Target, a tRNA (guanine(46)-N(7))-methyltransferase sequence from Prymnesiophyceae: MGGRSIGKRKIRHHVNPLKDTHQAKLQLEERWPERLFARPELPLHVDIGCARGLFCLDLASSSAEANVLGLEIRAALADAATEDAQRFGLHNAAFLACNANTNLDEILRLATPCTPLRSVSIQFPDPWFKSKHHKRRVVQPDLVRAIARHLPPGGWLFFQSDVLDLSEGARHVIRSVEGTGLRDVRESETDWLAPKPDALLHVSTERERASEALGRPIYRACFLKEG

Starting binder, an 87-residue minibinder: REEKKRRARLILRIFFRVRFFQYMERGDKALQEYFKAVFGKGLAEGNFSEEEFEEGVRELAFRLEKLYKEYKDEELKKDYEILKKFL

Computed backbone of the complex, before any changes:
Amino acid sequence: MGGRSIGKRKIRHHVNPLKDTHQAKLQLEERWPERLFARPELPLHVDIGCARGLFCLDLASSSAEANVLGLEIRAALADAATEDAQRFGLHNAAFLACNANTNLDEILRLATPCTPLRSVSIQFPDPWFKSKHHKRRVVQPDLVRAIARHLPPGGWLFFQSDVLDLSEGARHVIRSVEGTGLRDVRESETDWLAPKPDALLHVSTERERASEALGRPIYRACFLKEG
Amino acid sequence: REEKKRRARLILRIFFRVRFFQYMERGDKALQEYFKAVFGKGLAEGNFSEEEFEEGVRELAFRLEKLYKEYKDEELKKDYEILKKFL
């Protein structure tokens, strides 16, 4: 409880995801989407690192025929987003407080029979600027494999950030994992002109709007799951 | 019923989009608190009177007009024009 409500800015302290206390596995029921979504059969979008959930809540409000799941390692933020969804009656938005690197595969494995994965976003993740901390970055090979394993043909993975080094690293990892079926929609690794997916054109994260207001470039990459 | 739910989802979209400005303008907290108080629980389910809806739309439109003019924000201007259709 302490510390999360003190600042007047949204920017939260980062969490080291490699600490043992932050690698706990969720205890998930076999058909967990039936408890969290009023219509579990709808296609699923997952936002990894959803923070306070504003992007997810916006998306769920505008996309009544899709389920939106936000994953956030800081439980207080996931809880606040859950409270917002419940207060406003958004029954297609849900949030899980967890480390995505250690939980995403099981989350999606159990979700697929209920709410089939359609898309994944990773937006403005913690940059961990020092090279000795790059293993803390969320885009790692096992995460990419988990996404690819559950993403059907025509599904997509979208990444954006305002930090070039982070974005280069994430794109390289996604392009490098063998056998995923994920194709970068831009041919060149240095081409940042991928458009936002159509489903996301009308929603923006807080960081996205802040970067635009400050004139900072935003680096976008989109990966399409092929047959 | 379904029409009320569609209107509610539109309002919620606009509400969540303007949250960015609560860190740039201290007044947006008051707008958010008012919006939550007026619409109560279950807005997306259509749980509101037409009077509650009109009052909430008027308040949000008033705030959006100030914001889009101050920041020259084309998306907020489009949101404002949408809200005006309910007034």

The site on the target spanned helical residues from Leu54 to Ser62, Asp84 to Phe88 and Glu206 to Ala213, plus nearby loops. The binder met it mainly with helix 1 and the loop after helix 2. All structures and changes in binding were computed, and none was measured in the lab. Each step altered the parent, the best design up to that point.

The first step, F16K, replaced a helix 1 phenylalanine that lay against the target's Leu57, Asp58, Phe88 and Leu90. It was expected to reduce affinity sharply. No reliable binding mode was predicted, probably because a charged amine suited this largely nonpolar patch poorly.

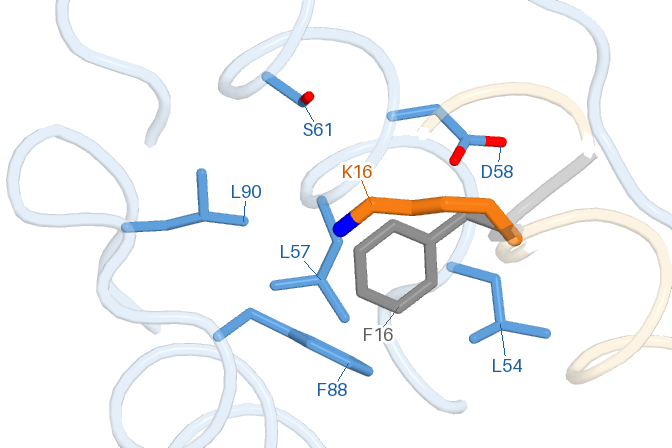
F16K beside target Leu57, Phe88 and Leu90, with the old side chain gray, the new one orange and target residues blue. Each close-up shows one of several predicted models, with close polar atoms joined by dashes; the text follows the consensus of the predictions, so the two can differ.

Next came R19F with G40E. The binder's Arg19 had formed a salt bridge to the target's Asp84, near Leu54 and the like-charged Arg52, while loop residue Gly40 only grazed target Arg87. The pair was expected to hurt. Its placement was uncertain, and either the loss of the bridge or the loss of a flexible glycine could have been responsible.

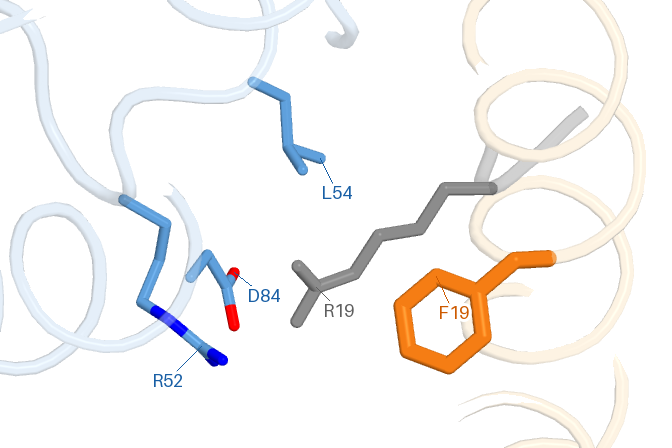
R19F near target Arg52, Leu54 and Asp84, with the variant laid onto the parent's pose.

F16N and R19M changed both the ring on the target's leucine-rich patch and the arginine paired with its Asp84. A large loss of affinity was expected. The model found no convincing complex. Asparagine probably covered the patch poorly, though methionine's inability to form the salt bridge may also have mattered.

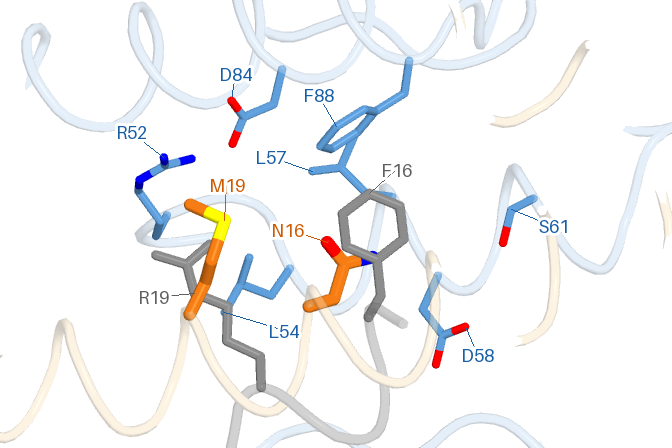
F16N and R19M among target Leu54, Leu57, Asp84 and Phe88.

R17Y was combined with E45D. Arg17 in helix 1 had hydrogen-bonded to the backbone of the target's His202, and loop residue Glu45 had touched target Gly89 and hydrogen-bonded to His91. These substitutions were expected to reduce affinity, and the binder had no well-defined position. Tyrosine removed a positive charge and aspartate shortened the side chain's reach, but their effects could not be separated.

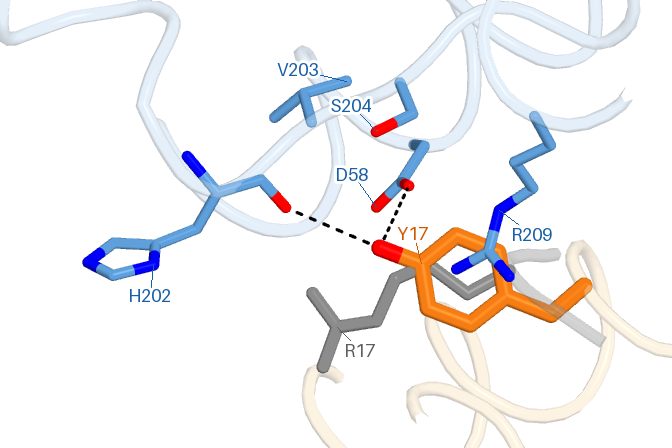
R17Y near target Asp58, His202 and Arg209.

F15Y added a hydroxyl to a helix 1 ring resting on the target's Phe88. This was expected to help, and it was carried forward. Tyr15 kept the ring contact, while the binder's Phe16, Arg17 and Phe20 gained contacts with target Asp84, Asp58 and Thr205, respectively. The hydroxyl had no evident partner, so the benefit may have come from a subtle reseating of the helix.

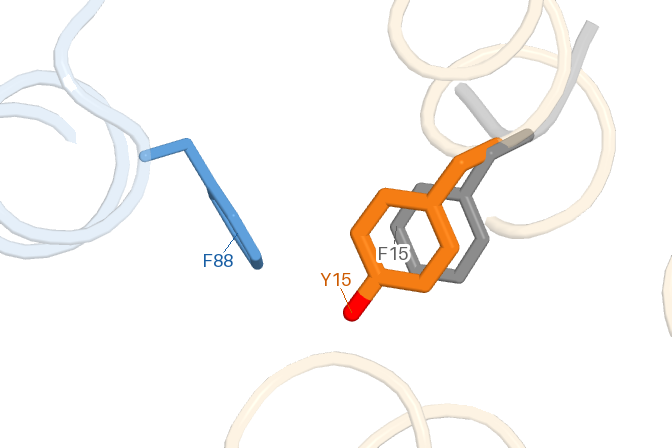
F15Y beside target Phe88.

L12R replaced a helix 1 leucine nestled against the target's Phe88 and Leu90. It was expected to hurt badly. No dependable pose emerged, consistent with the cost of pushing a long, charged side chain into a hydrophobic contact.

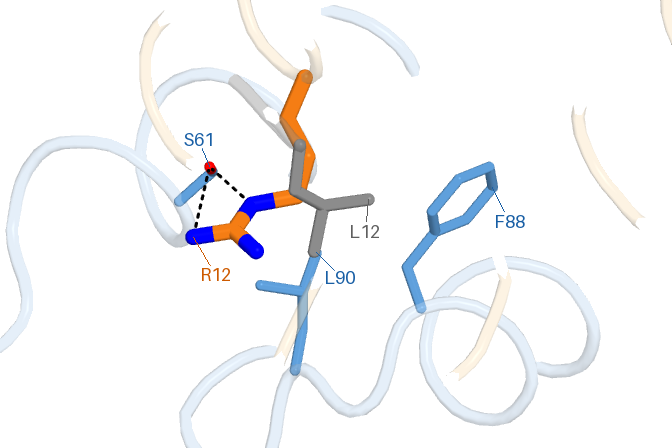
L12R near target Ser61, Phe88 and Leu90.

F20L and Y23N exchanged two aromatic residues in helix 1. Phe20 had touched the target's Leu54 and Thr205, and Tyr23 its Arg4 and Glu206. Together they were expected to enhance affinity, giving a new parent. Leu20 lay against target Thr205, Glu206 and Arg209, whereas Asn23 made only glancing contacts. The binder's Met24 also reached target Arg209, although Arg9 lost a hydrogen bond to the backbone of target Ser61. Smaller side chains may have let the helix settle toward Arg209.

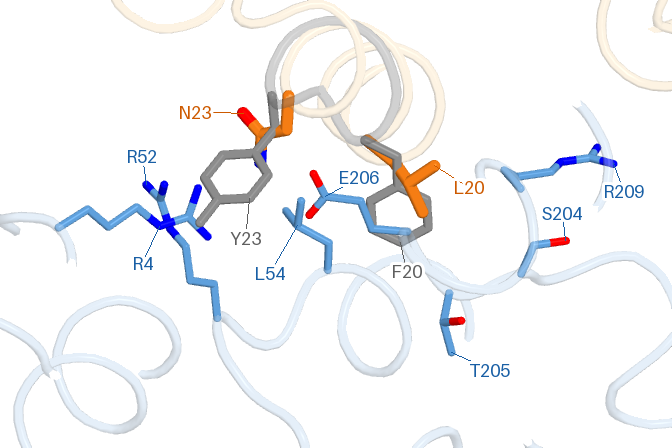
F20L and Y23N among target Leu54, Thr205, Glu206 and Arg209.

K36E reversed the charge of a helix 2 lysine that sat against the target's positively charged Arg87. The reversal was expected to help and was kept. Glu36 formed a salt bridge with that arginine, and the binder's Leu12 gained contact with target Ser61. Turning repulsion into attraction apparently outweighed the new proximity to the target's negative Asp84.

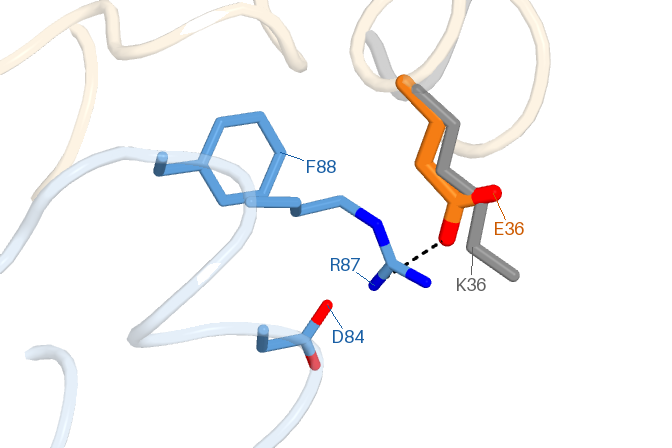
K36E beside target Asp84, Arg87 and Phe88.

R9N and R17E removed two positive charges from helix 1. Arg9 had touched the target's Ala64, while Arg17 had bridged to its Asp58 and bonded to the His202 backbone. Affinity was expected to fall steeply. The complex could not be modelled with confidence. Glu17 might have repelled target Asp58, but shortening residue 9 could also have been costly.

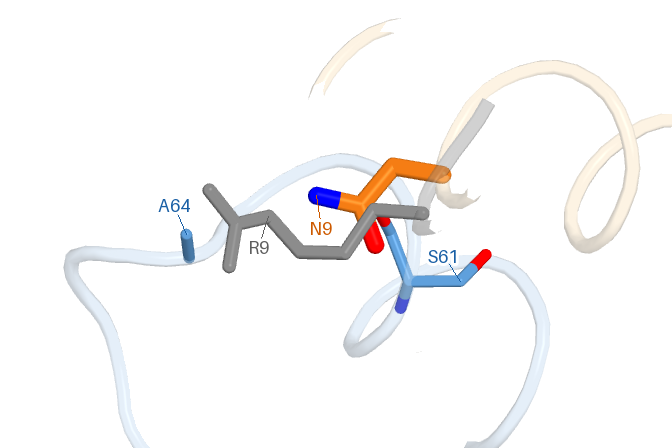
R9N near target Ser61 and Ala64.

R9M changed only the arginine beside the target's Ala64. It was expected to hurt considerably. Met9 lay against target Ser61 and Leu90 instead, and the binder lost the contacts from Leu12 to Ser61 and from Ala44 to Leu90. Methionine may have disturbed its neighbors' packing, and it lacked arginine's ability to donate side-chain hydrogen bonds.

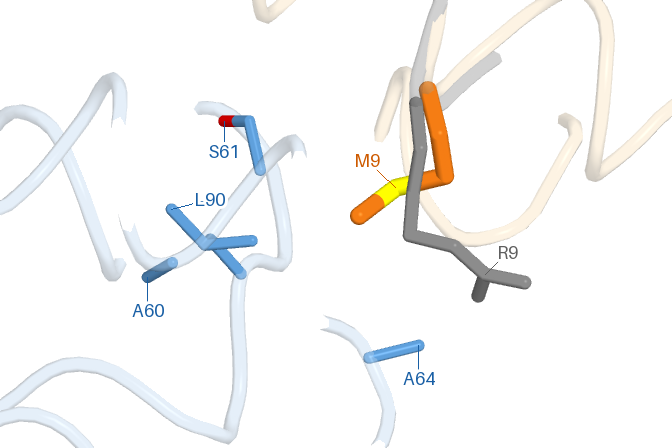
R9M among target Ala60, Ser61, Ala64 and Leu90.

E51K altered a helix 3 glutamate with no consistent target contact. It was expected to enhance affinity and joined the parent. Lys51 also stayed clear of the target, so the contacts did not explain the gain.

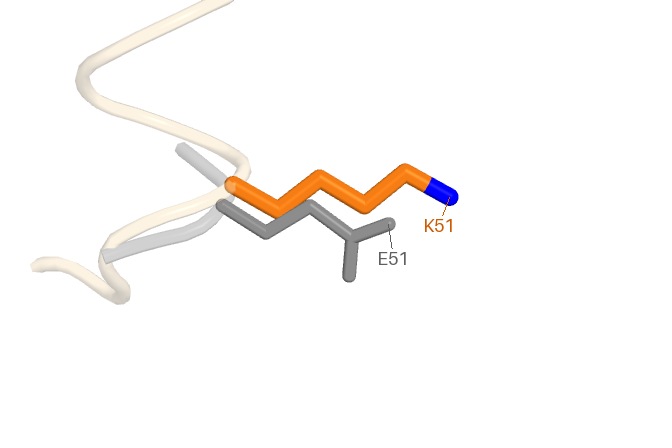
E51K, with no target residue close enough to be drawn.

L12R was then paired with E52D. Leu12 by now touched the target's Ser61, Phe88 and Leu90, while Glu52 in helix 3 had no lasting partner on the target. The combination was expected to reduce affinity greatly. Again no trustworthy pose was found, and the earlier result for L12R alone made it the likely cause.

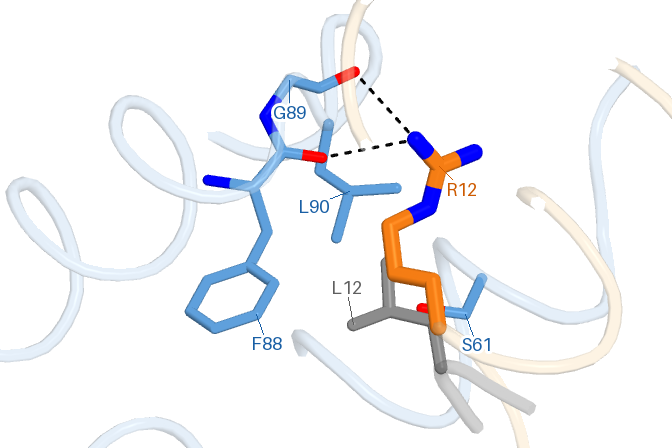
L12R among target Ser61, Phe88, Gly89 and Leu90.

R17K and F21Y were conservative substitutions in helix 1. Arg17 had engaged the target's Asp58 and His202 backbone, and Phe21 had leaned on its Arg209. This step was expected to help, and both were retained. Lys17 kept the backbone hydrogen bond but not the salt bridge, while Tyr21 added a hydrogen bond to target Arg209 without losing its packing. That bond was a plausible source of the gain, though neither substitution was tested alone.

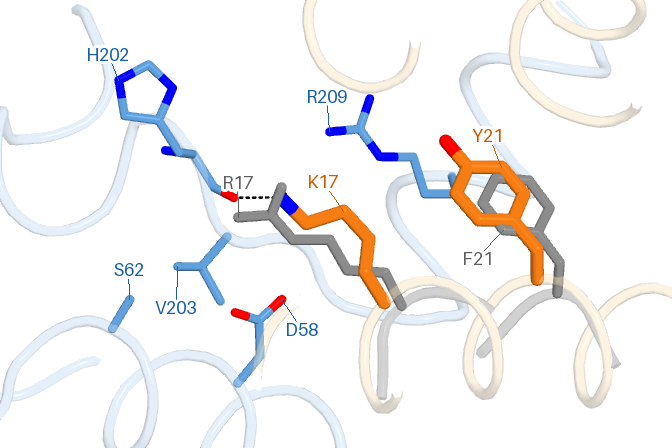
R17K and F21Y near target Asp58, His202 and Arg209.

M24Y and F35Y introduced tyrosines in helices 1 and 2. Met24 had rested on the target's Arg209 and Ala210, and Phe35 on its Phe88. The two were expected to reduce affinity. Tyr35 still touched Phe88, and the binder's Leu20 gained contact with target Leu54, but Tyr24 had no stable partner. Losing the methionine's packing may explain the result, although a cost from Tyr35 could not be excluded.

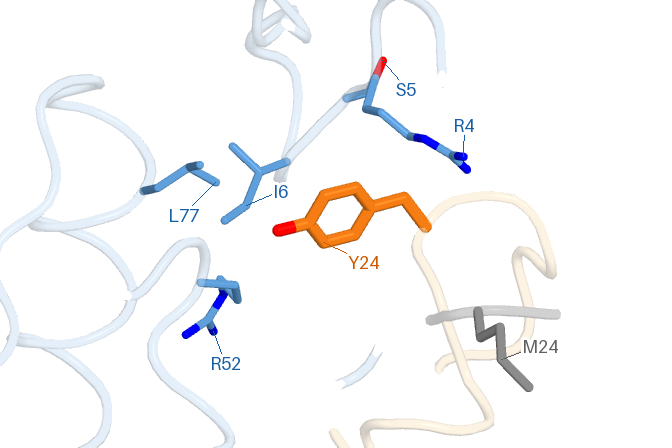
M24Y with target Arg4, Ser5, Ile6, Arg52 and Leu77, the parent binder laid onto the new pose.

R6E reversed the charge of a helix 1 arginine that had no regular contact with the target. It was expected to leave affinity about the same, and the parent was unchanged. Glu6 likewise found no partner, which probably made its charge unimportant.

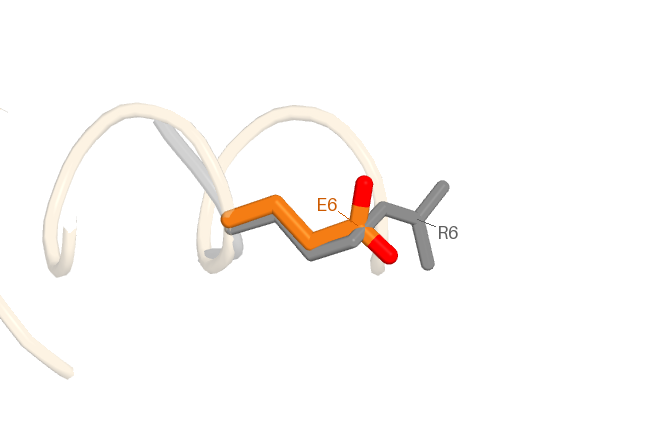
R6E, with no target residue near enough to be shown.

The best design carried F15Y, R17K, F20L, F21Y, Y23N, K36E and E51K. It had a confidently modelled interface and was predicted to bind far better than the starting binder.

Final sequence: REEKKRRARLILRIYFKVRLYQNMERGDKALQEYFEAVFGKGLAEGNFSEKEFEEGVRELAFRLEKLYKEYKDEELKKDYEILKKFL

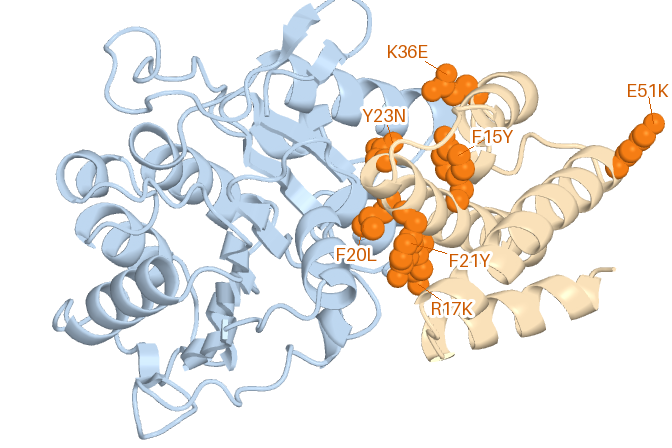
The final complex, with the target pale blue, the binder pale orange and the substituted side chains as orange spheres.

Overall, the predictions favored a hydrophobic core around the target's Phe88, Leu57 and Leu90, supplied by the binder's Leu12 and Phe16 and flanked by Tyr15, Phe35 and Phe39. Binder residues 42 to 44 hydrogen-bonded backbone to backbone with target Arg87 and Phe88. Around the target's Arg209, the preferred combination was Leu20, Tyr21 and Met24, with a small Asn23 nearby.

At the rim, the favored binder had Glu36 facing target Arg87, Arg19 facing Asp84 and Glu45 bonded to His91. Long basic side chains at positions 9 and 17 reached the target's backbone, at Ala60 and Ser61 and at His202, respectively. The predictions argued against charge at 12 or 16, methionine at 9 and a positive residue opposite target Arg87. Replacing Arg19, Met24 or Glu45, or making position 17 acidic or aromatic, also looked risky, though those changes were only tried in pairs.